Our target was a NUDIX domain-containing protein from a Candidatus Saccharibacteria bacterium, and the sequence used may be just one domain of it. The site ran along a strand, V17 to A20, through Q21 and into a short helix carrying V24, E27 and L28. Nearby lay L9 on another strand, and W12, E29 and R112 in loops.

The target sequence: MSKYPDVPLITWSDKVVGEAQLSVIRELELPARVARVFMLNDDGEILLQKRSGSVNNPGLIDCSADGWVDTTDLSEEGEVGDYLVAARRETQEELGIEVGEKLQVIGHYLLRGAVEIPEWTKLYIAPYDEKTDGEVKPNDEVQEVTWMCPNDVIELSEQQPEVFEPGARLAIQKLNNFLESQNFKINNYN

The starting minibinder, of 90 residues: MKAEEFLEGENLLNLFSQVTKEELEKALKDFVKNFDQEAAGVTTKKQLYGTFGKFVQKKLGLEILDIRFDSGKIIRFRLKDGKLKAETFN

A model of the two together, with the target as the first chain:
Amino acid sequence: MSKYPDVPLITWSDKVVGEAQLSVIRELELPARVARVFMLNDDGEILLQKRSGSVNNPGLIDCSADGWVDTTDLSEEGEVGDYLVAARRETQEELGIEVGEKLQVIGHYLLRGAVEIPEWTKLYIAPYDEKTDGEVKPNDEVQEVTWMCPNDVIELSEQQPEVFEPGARLAIQKLNNFLESQNFKINNYN
Amino acid sequence: MKAEEFLEGENLLNLFSQVTKEELEKALKDFVKNFDQEAAGVTTKKQLYGTFGKFVQKKLGLEILDIRFDSGKIIRFRLKDGKLKAETFN
Repeated sequence: MSKYPDVPLITWSDKVVGEAQLSVIRELELPARVARVFMLNDDGEILLQKRSGSVNNPGLIDCSADGWVDTTDLSEEGEVGDYLVAARRETQEELGIEVGEKLQVIGHYLLRGAVEIPEWTKLYIAPYDEKTDGEVKPNDEVQEVTWMCPNDVIELSEQQPEVFEPGARLAIQKLNNFLESQNFKINNYN
Repeated sequence: MKAEEFLEGENLLNLFSQVTKEELEKALKDFVKNFDQEAAGVTTKKQLYGTFGKFVQKKLGLEILDIRFDSGKIIRFRLKDGKLKAETFN
């Protein structure tokens, strides 16, 4: 069956109340859940992807991996629409990496404007280690991947916001805020 | 933004033809009272139709609620065991 998976039907406060065809979500402009992931290497660089010509927003720079949370993303309790399960699935599908327990939530927010439908988003980071994770293996939804240091990513997003997928642009700002908060904590100890 | 501003000029009876005028008017009064709670994220009429439709369905205990658009498209919310399932067909 080639049917597109159903997605969680959520309230405006991100509570799952059921399931819906994605066409319903689009027609009514209702919010849908998105999981977004940034991989960080030991040099502190952020992995970015360039979206392929075969997906929406083709050629735009995006997070390491991201995608709609769907009803196959089941919590341990069997409830549909689990963000963490979706984050693991999208990272494996798009990059070939099994992130497992390494994912850390750094944001939970509603994105609107510039996007087709509102995106209730959980944003994750995970460390990348080539020895344990293996080579990054993009799938056909990903044209290429690039490692960039945070300052270069922020500068690019400010100078040329149009080259970024809209949700990725906000996610980059959220990531930068998180990284700066970690540096503040380190400096205060020293 | 207020519910009245979103619903002005709309013919809700055509959208929600399964619901009597009296039921719809009562549900609308309750929805408006609770607008900040029920519709905090709503900024478009389409979002309001979906949000209000789910509210009507819960308030009236409807197992099936259809939203019927002038295009002939129908969005159906089915309630079973406390969970909604939403689909579209033409």

Every structure here was computed, and every verdict on binding came from a prediction about the interface, never from a measurement.

In the starting model, the binder's third strand paired with the target's strand, its second strand covered the short helix, and its fourth helix and the preceding loop faced W12 and E29. A script chose the mutations, which were all in the binder. Each mutant was built on, and compared with, the best sequence so far, which I'll call the working design.

We began with K85L/E87F, which was predicted to be strongly deleterious. On the binder's third strand, K85 had only grazed the target's D6 and E19, while E87 rested against Q21. The mutant could not be placed reliably, so there were no new contacts to inspect. Replacing charges with hydrophobic groups beside this polar patch may have been costly.

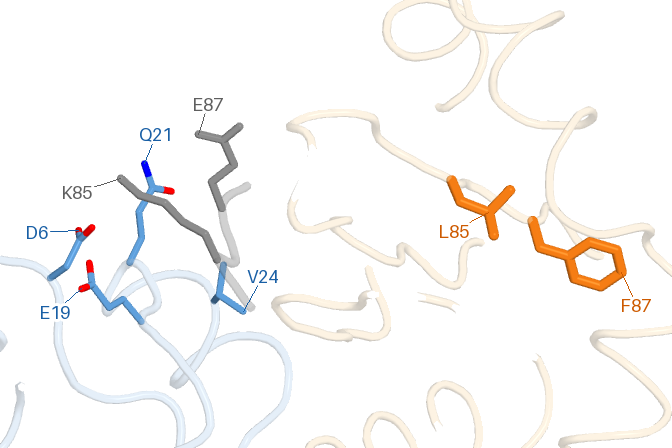
K85L/E87F laid onto the earlier design's pose near target D6, E19 and Q21, with old side chains gray, new ones orange and target residues blue. Dashes in these pictures mark polar contacts in a single prediction; some don't hold up in repeat predictions, and the text doesn't count them.

For L84D/K85N, the prediction was also strongly deleterious. The binder's L84 had leaned on the target's L9 while its backbone hydrogen-bonded to V17 and E19, and no trustworthy pose remained. Aspartate is a poor partner for leucine, and asparagine gave up the positive charge near D6 and E19, so either could have been responsible.

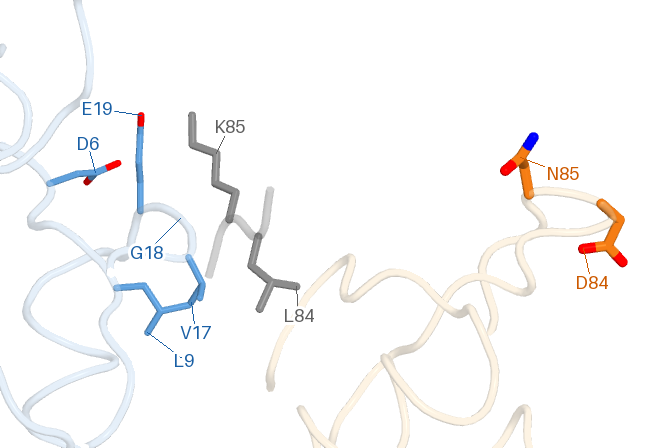
L84D/K85N laid onto the earlier design's pose, with target D6, L9, V17 and E19.

Q47R/K85R was predicted to be highly deleterious. Q47, in the binder's fourth helix, had touched the target's W12 and E29 and hydrogen-bonded to the backbone of L28 and E29. This mutant had no dependable placement either. Position 85 stayed positive, so I suspected that arginine fitted poorly in the glutamine's niche, though both mutations could have mattered.

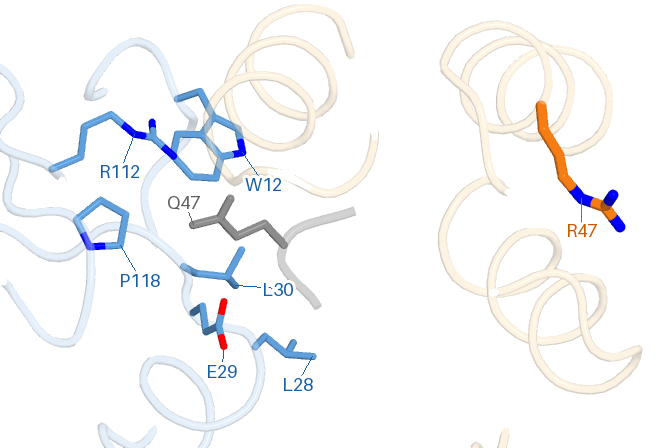
Q47R laid onto the earlier design's pose, among target W12, L28, E29 and R112.

Next came Q47H/E87M, predicted to be severely deleterious. The model left its position uncertain, including whether methionine could take over the contact with the target's Q21. Like arginine, histidine may have been unable to reproduce the hydrogen-bonding geometry of the glutamine amide.

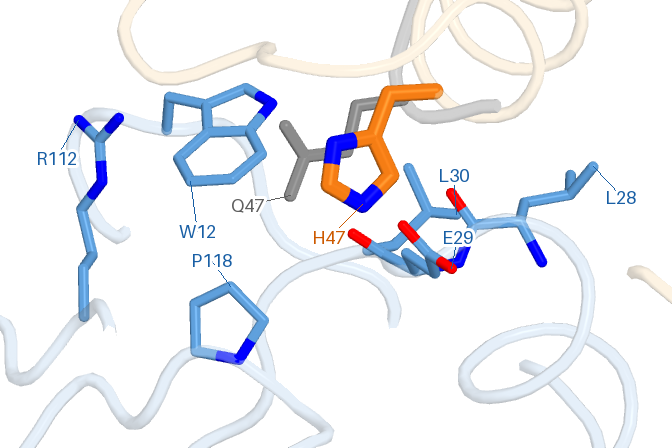
Q47H with target W12, L28, E29 and R112.

T44K/F69Y came out neutral in the prediction. In the binder's loop, K44 turned a hydrogen bond to the target's E29 into a salt bridge, while Y69, on the first strand, only skimmed E27 and L28. The binder's K46 gained a salt bridge to E29 and a hydrogen bond to the E27 backbone, but lost its packing against L28, and Q47 lost its backbone bond to L28. Gains and losses perhaps cancelled, and the starting sequence remained the working design.

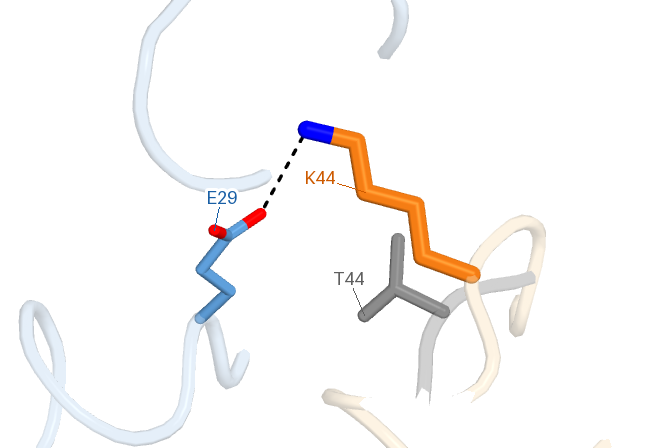
T44K beside target E29.

Q57A/E87K was predicted to be beneficial, and it became the working design. Position 57, in the fourth helix, had no lasting target contact before or after, and K87 lay against the target's Q21 as the glutamate had. The binder's K46 gained a salt bridge to E27, while F77 lost touch with L9 and A86 with V24. Reversing a charge near an acidic surface plausibly helped, although K87 formed no salt bridge itself and was not tested alone.

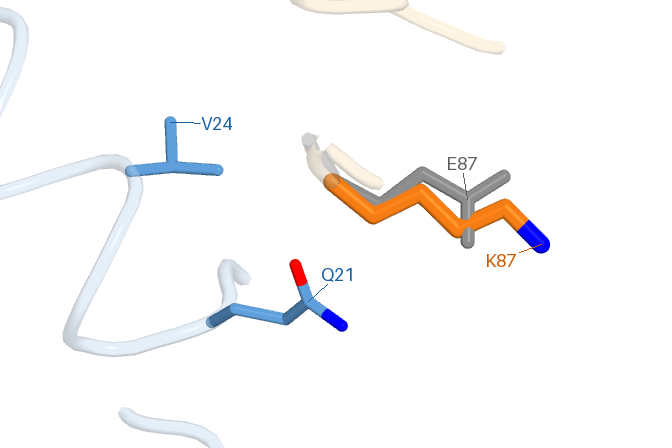
E87K with target Q21 and V24.

K58F/T88I was predicted to be beneficial and was carried forward. In the fourth helix, K58 had made no steady contact, whereas F58 reached the target's V17. On the third strand, I88 gave up threonine's side-chain hydrogen bond to Q21, kept the backbone one, and settled against V24 and E27. The binder's A86 regained V24, though the K46 salt bridge to E27 and an F69 contact with L28 disappeared. Together, the mutations seemed to cover more of the target's nonpolar surface.

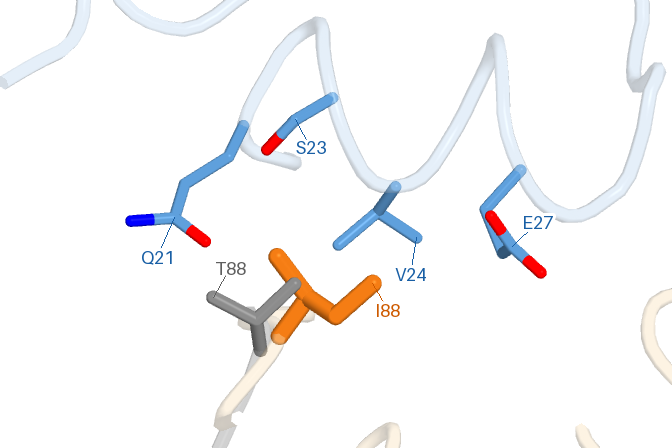
T88I with target Q21, S23, V24 and E27.

The prediction for G41M/T43D/I75L was strongly deleterious. The G41 backbone and T43, in the binder's loop, had hydrogen-bonded to the target's R112, and I75, on the second strand, had covered V24, E27 and L28. No credible pose emerged. Aspartate might seem a natural partner for arginine, but losing glycine's flexibility or isoleucine's shape could have outweighed any attraction.

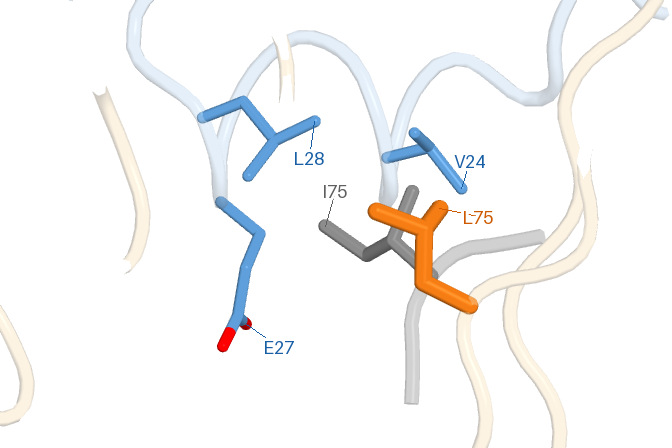
I75L with target V24, E27 and L28.

K83R/L84I was predicted to be very deleterious. On the third strand, R83 made a salt bridge to the target's E79, where lysine had merely brushed V16 to G18. I84 kept both the L9 contact and the backbone pairing. The binder's F58 came off V17 and A86 off V24, hinting that the branched isoleucine altered the fit, but these contacts did not fully explain so large a drop.

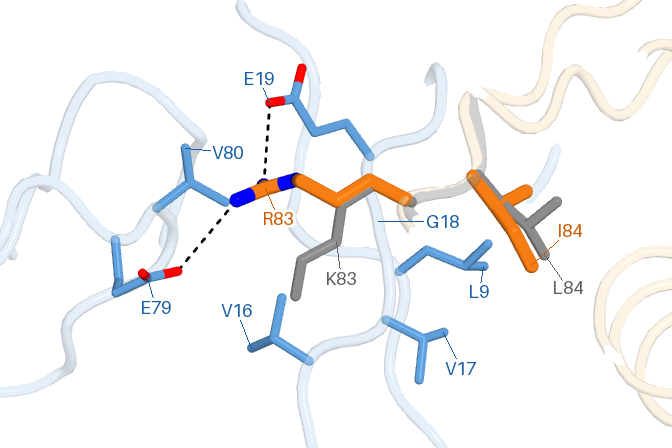
K83R/L84I with target L9, V17, E19 and E79.

With K46F/I75Y, the predicted effect was strongly deleterious. The binder's K46 had lain across the target's L28 and E29, and I75 across V24, E27 and L28. The mutant found no convincing placement. Aromatic rings may have crowded this short helix, and phenylalanine also removed a positive charge next to its glutamates.

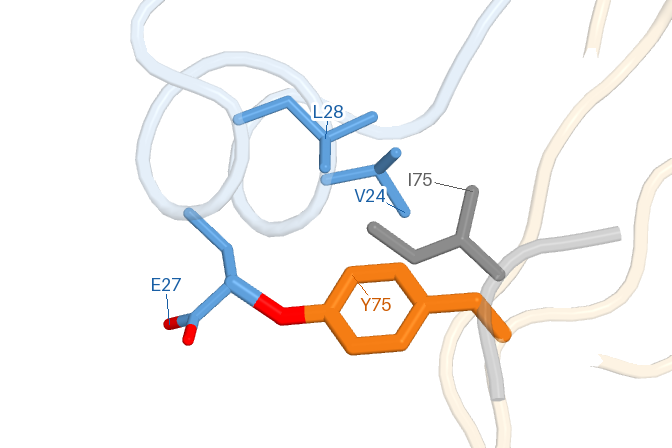
I75Y with target V24, E27 and L28.

K73R/K87I was predicted to be neutral, leaving the working design unchanged. On the second strand, lysine's salt bridge to the target's E27 gave way to a glancing arginine contact. I87 still met Q21, and the binder's I88 picked up S23. In this background, at least, position 87 apparently did not need a positive charge.

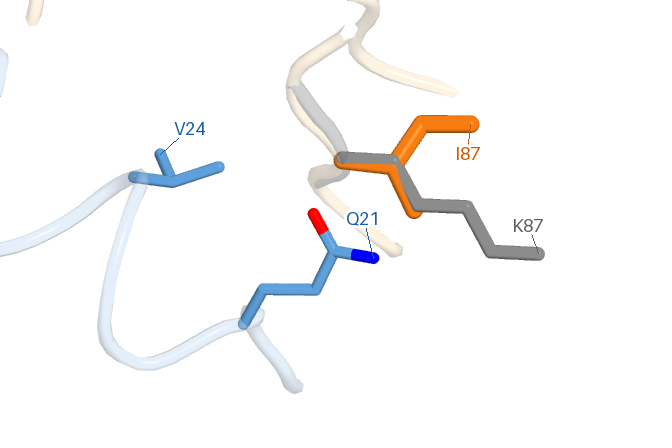
K87I with target Q21 and V24.

L13K/K54I/K83R was predicted to be beneficial, and we kept all three mutations. Position 13, in the second helix, stayed away from the target, and R83 only skirted V16 to G18 and E79. In the fourth helix, I54 lost lysine's hydrogen bond to the backbone of the target's I10 but remained against L9, a natural neighbour for a hydrophobic side chain. The binder's F35 and A40 now reached W12, and A40 took over from G41 in bonding to R112 through its backbone. Better nonpolar packing was a plausible cause, though no single mutation could be credited. Arginine's acceptance at 83 also cast more suspicion on the earlier L84I.

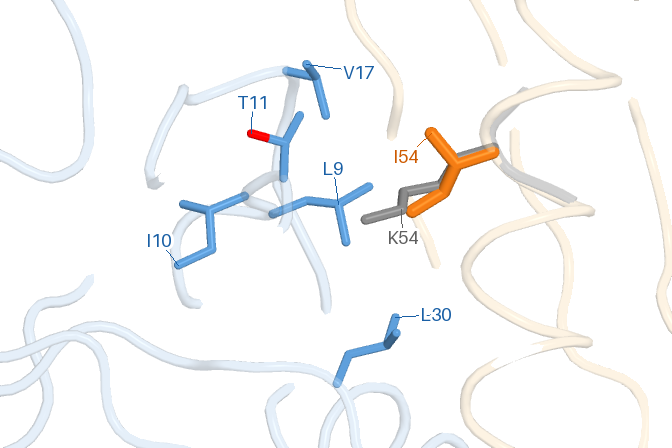
K54I with target L9, I10, V17 and L30.

K46R/K73R/A86H was predicted to be sharply deleterious. Both binder arginines formed salt bridges with the target's E27, and T44 and F77 added contacts with E29 and L28, respectively. But H86, while touching A20, Q21 and V24, lost alanine's backbone hydrogen bonds to E19 and Q21. K87 slipped off Q21, and I88 lost its Q21 bond and E27 contact. The likeliest reading was that a bulky ring pried the paired strands apart.

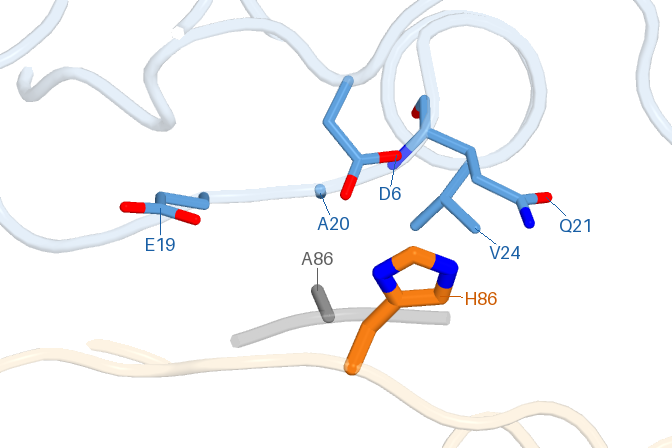
A86H with target E19, A20, Q21 and V24.

I75L/G82A/R83L was predicted to be deleterious, though less severely. The binder shifted: L75 added the target's V24 to its E27 and L28 contacts, while I67 reached L28, and F77 reached both V24 and L28. Meanwhile A82, in the loop before the third strand, and L83 lost the faint contacts of their predecessors, and L84 lost L9 and its backbone pairing with V17 and E19. Extra packing on the helix apparently could not pay for the lost strand pairing.

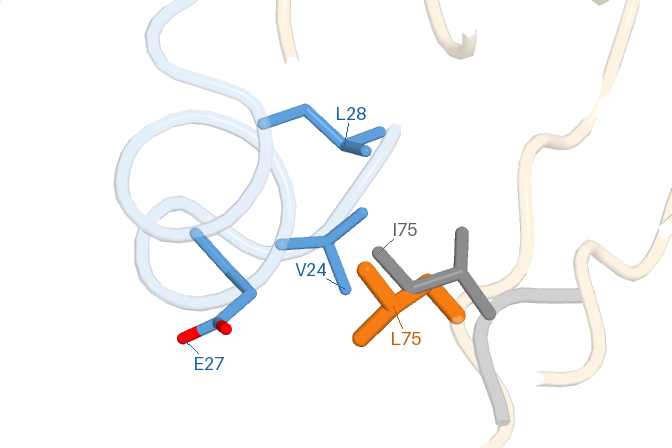
I75L with target V24, E27 and L28.

I54L/L84Y was predicted to be strongly deleterious. Both original binder residues had pressed against the target's L9, and the mutant could not be positioned with any certainty. Tyrosine may have been too large at 84, where aspartate and isoleucine had also appeared in poorly rated mutants, but the reshaping at 54 could have contributed.

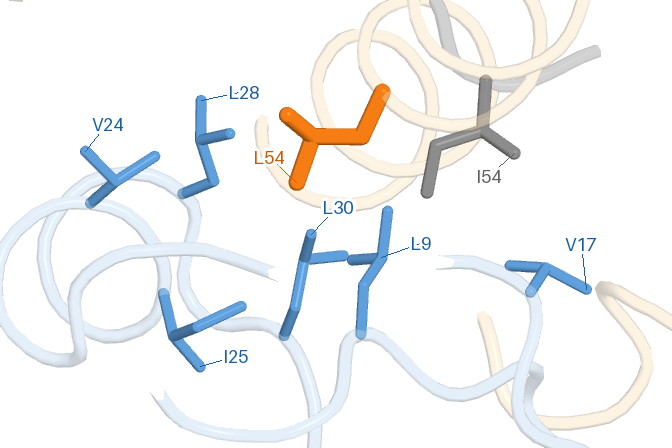
I54L with target L9, V17, L28 and L30.

The best design overall therefore carried L13K/K54I/Q57A/K58F/K83R/E87K/T88I. It was predicted to be far better than the start, with a confidently modelled interface.

Its sequence: MKAEEFLEGENLKNLFSQVTKEELEKALKDFVKNFDQEAAGVTTKKQLYGTFGIFVAFKLGLEILDIRFDSGKIIRFRLKDGRLKAKIFN

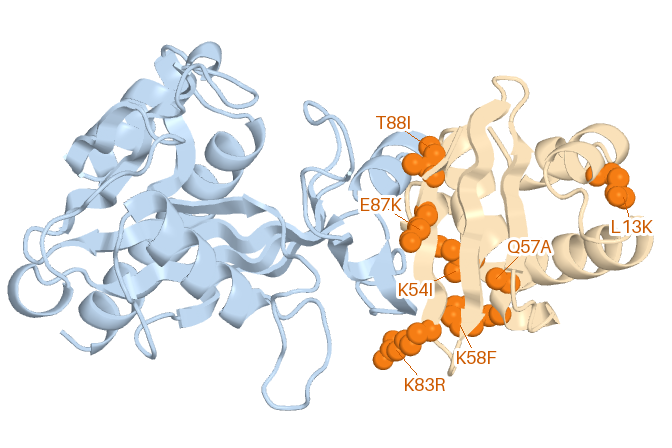
The final complex, with the target pale blue, the binder pale orange and side chains that differ from the start as orange spheres.

So what did this target want? The predictions favored a binder strand paired, backbone to backbone, with the target's V17, E19 and Q21, using leucine at 84, a small alanine at 86 and the backbone of 88. Around it they favored hydrophobic cover: the binder's I54, F77 and L84 on the target's L9, F58 on V17, I88 on V24, I75 on L28, and F35, A40 and V42 on W12. The preferred polar partners were the binder's Q47 at the L28 and E29 backbone, T51 at W12, a flexible loop at R112, and lysines at 46 and 73 near the glutamates. Position 87 accepted lysine or isoleucine.

With the caution that mutations always came in groups, the predictions argued against bulky rings at binder positions 75, 84 and 86, against replacing Q47, L84 or K85, and against trading backbone hydrogen bonds for extra salt bridges or packing.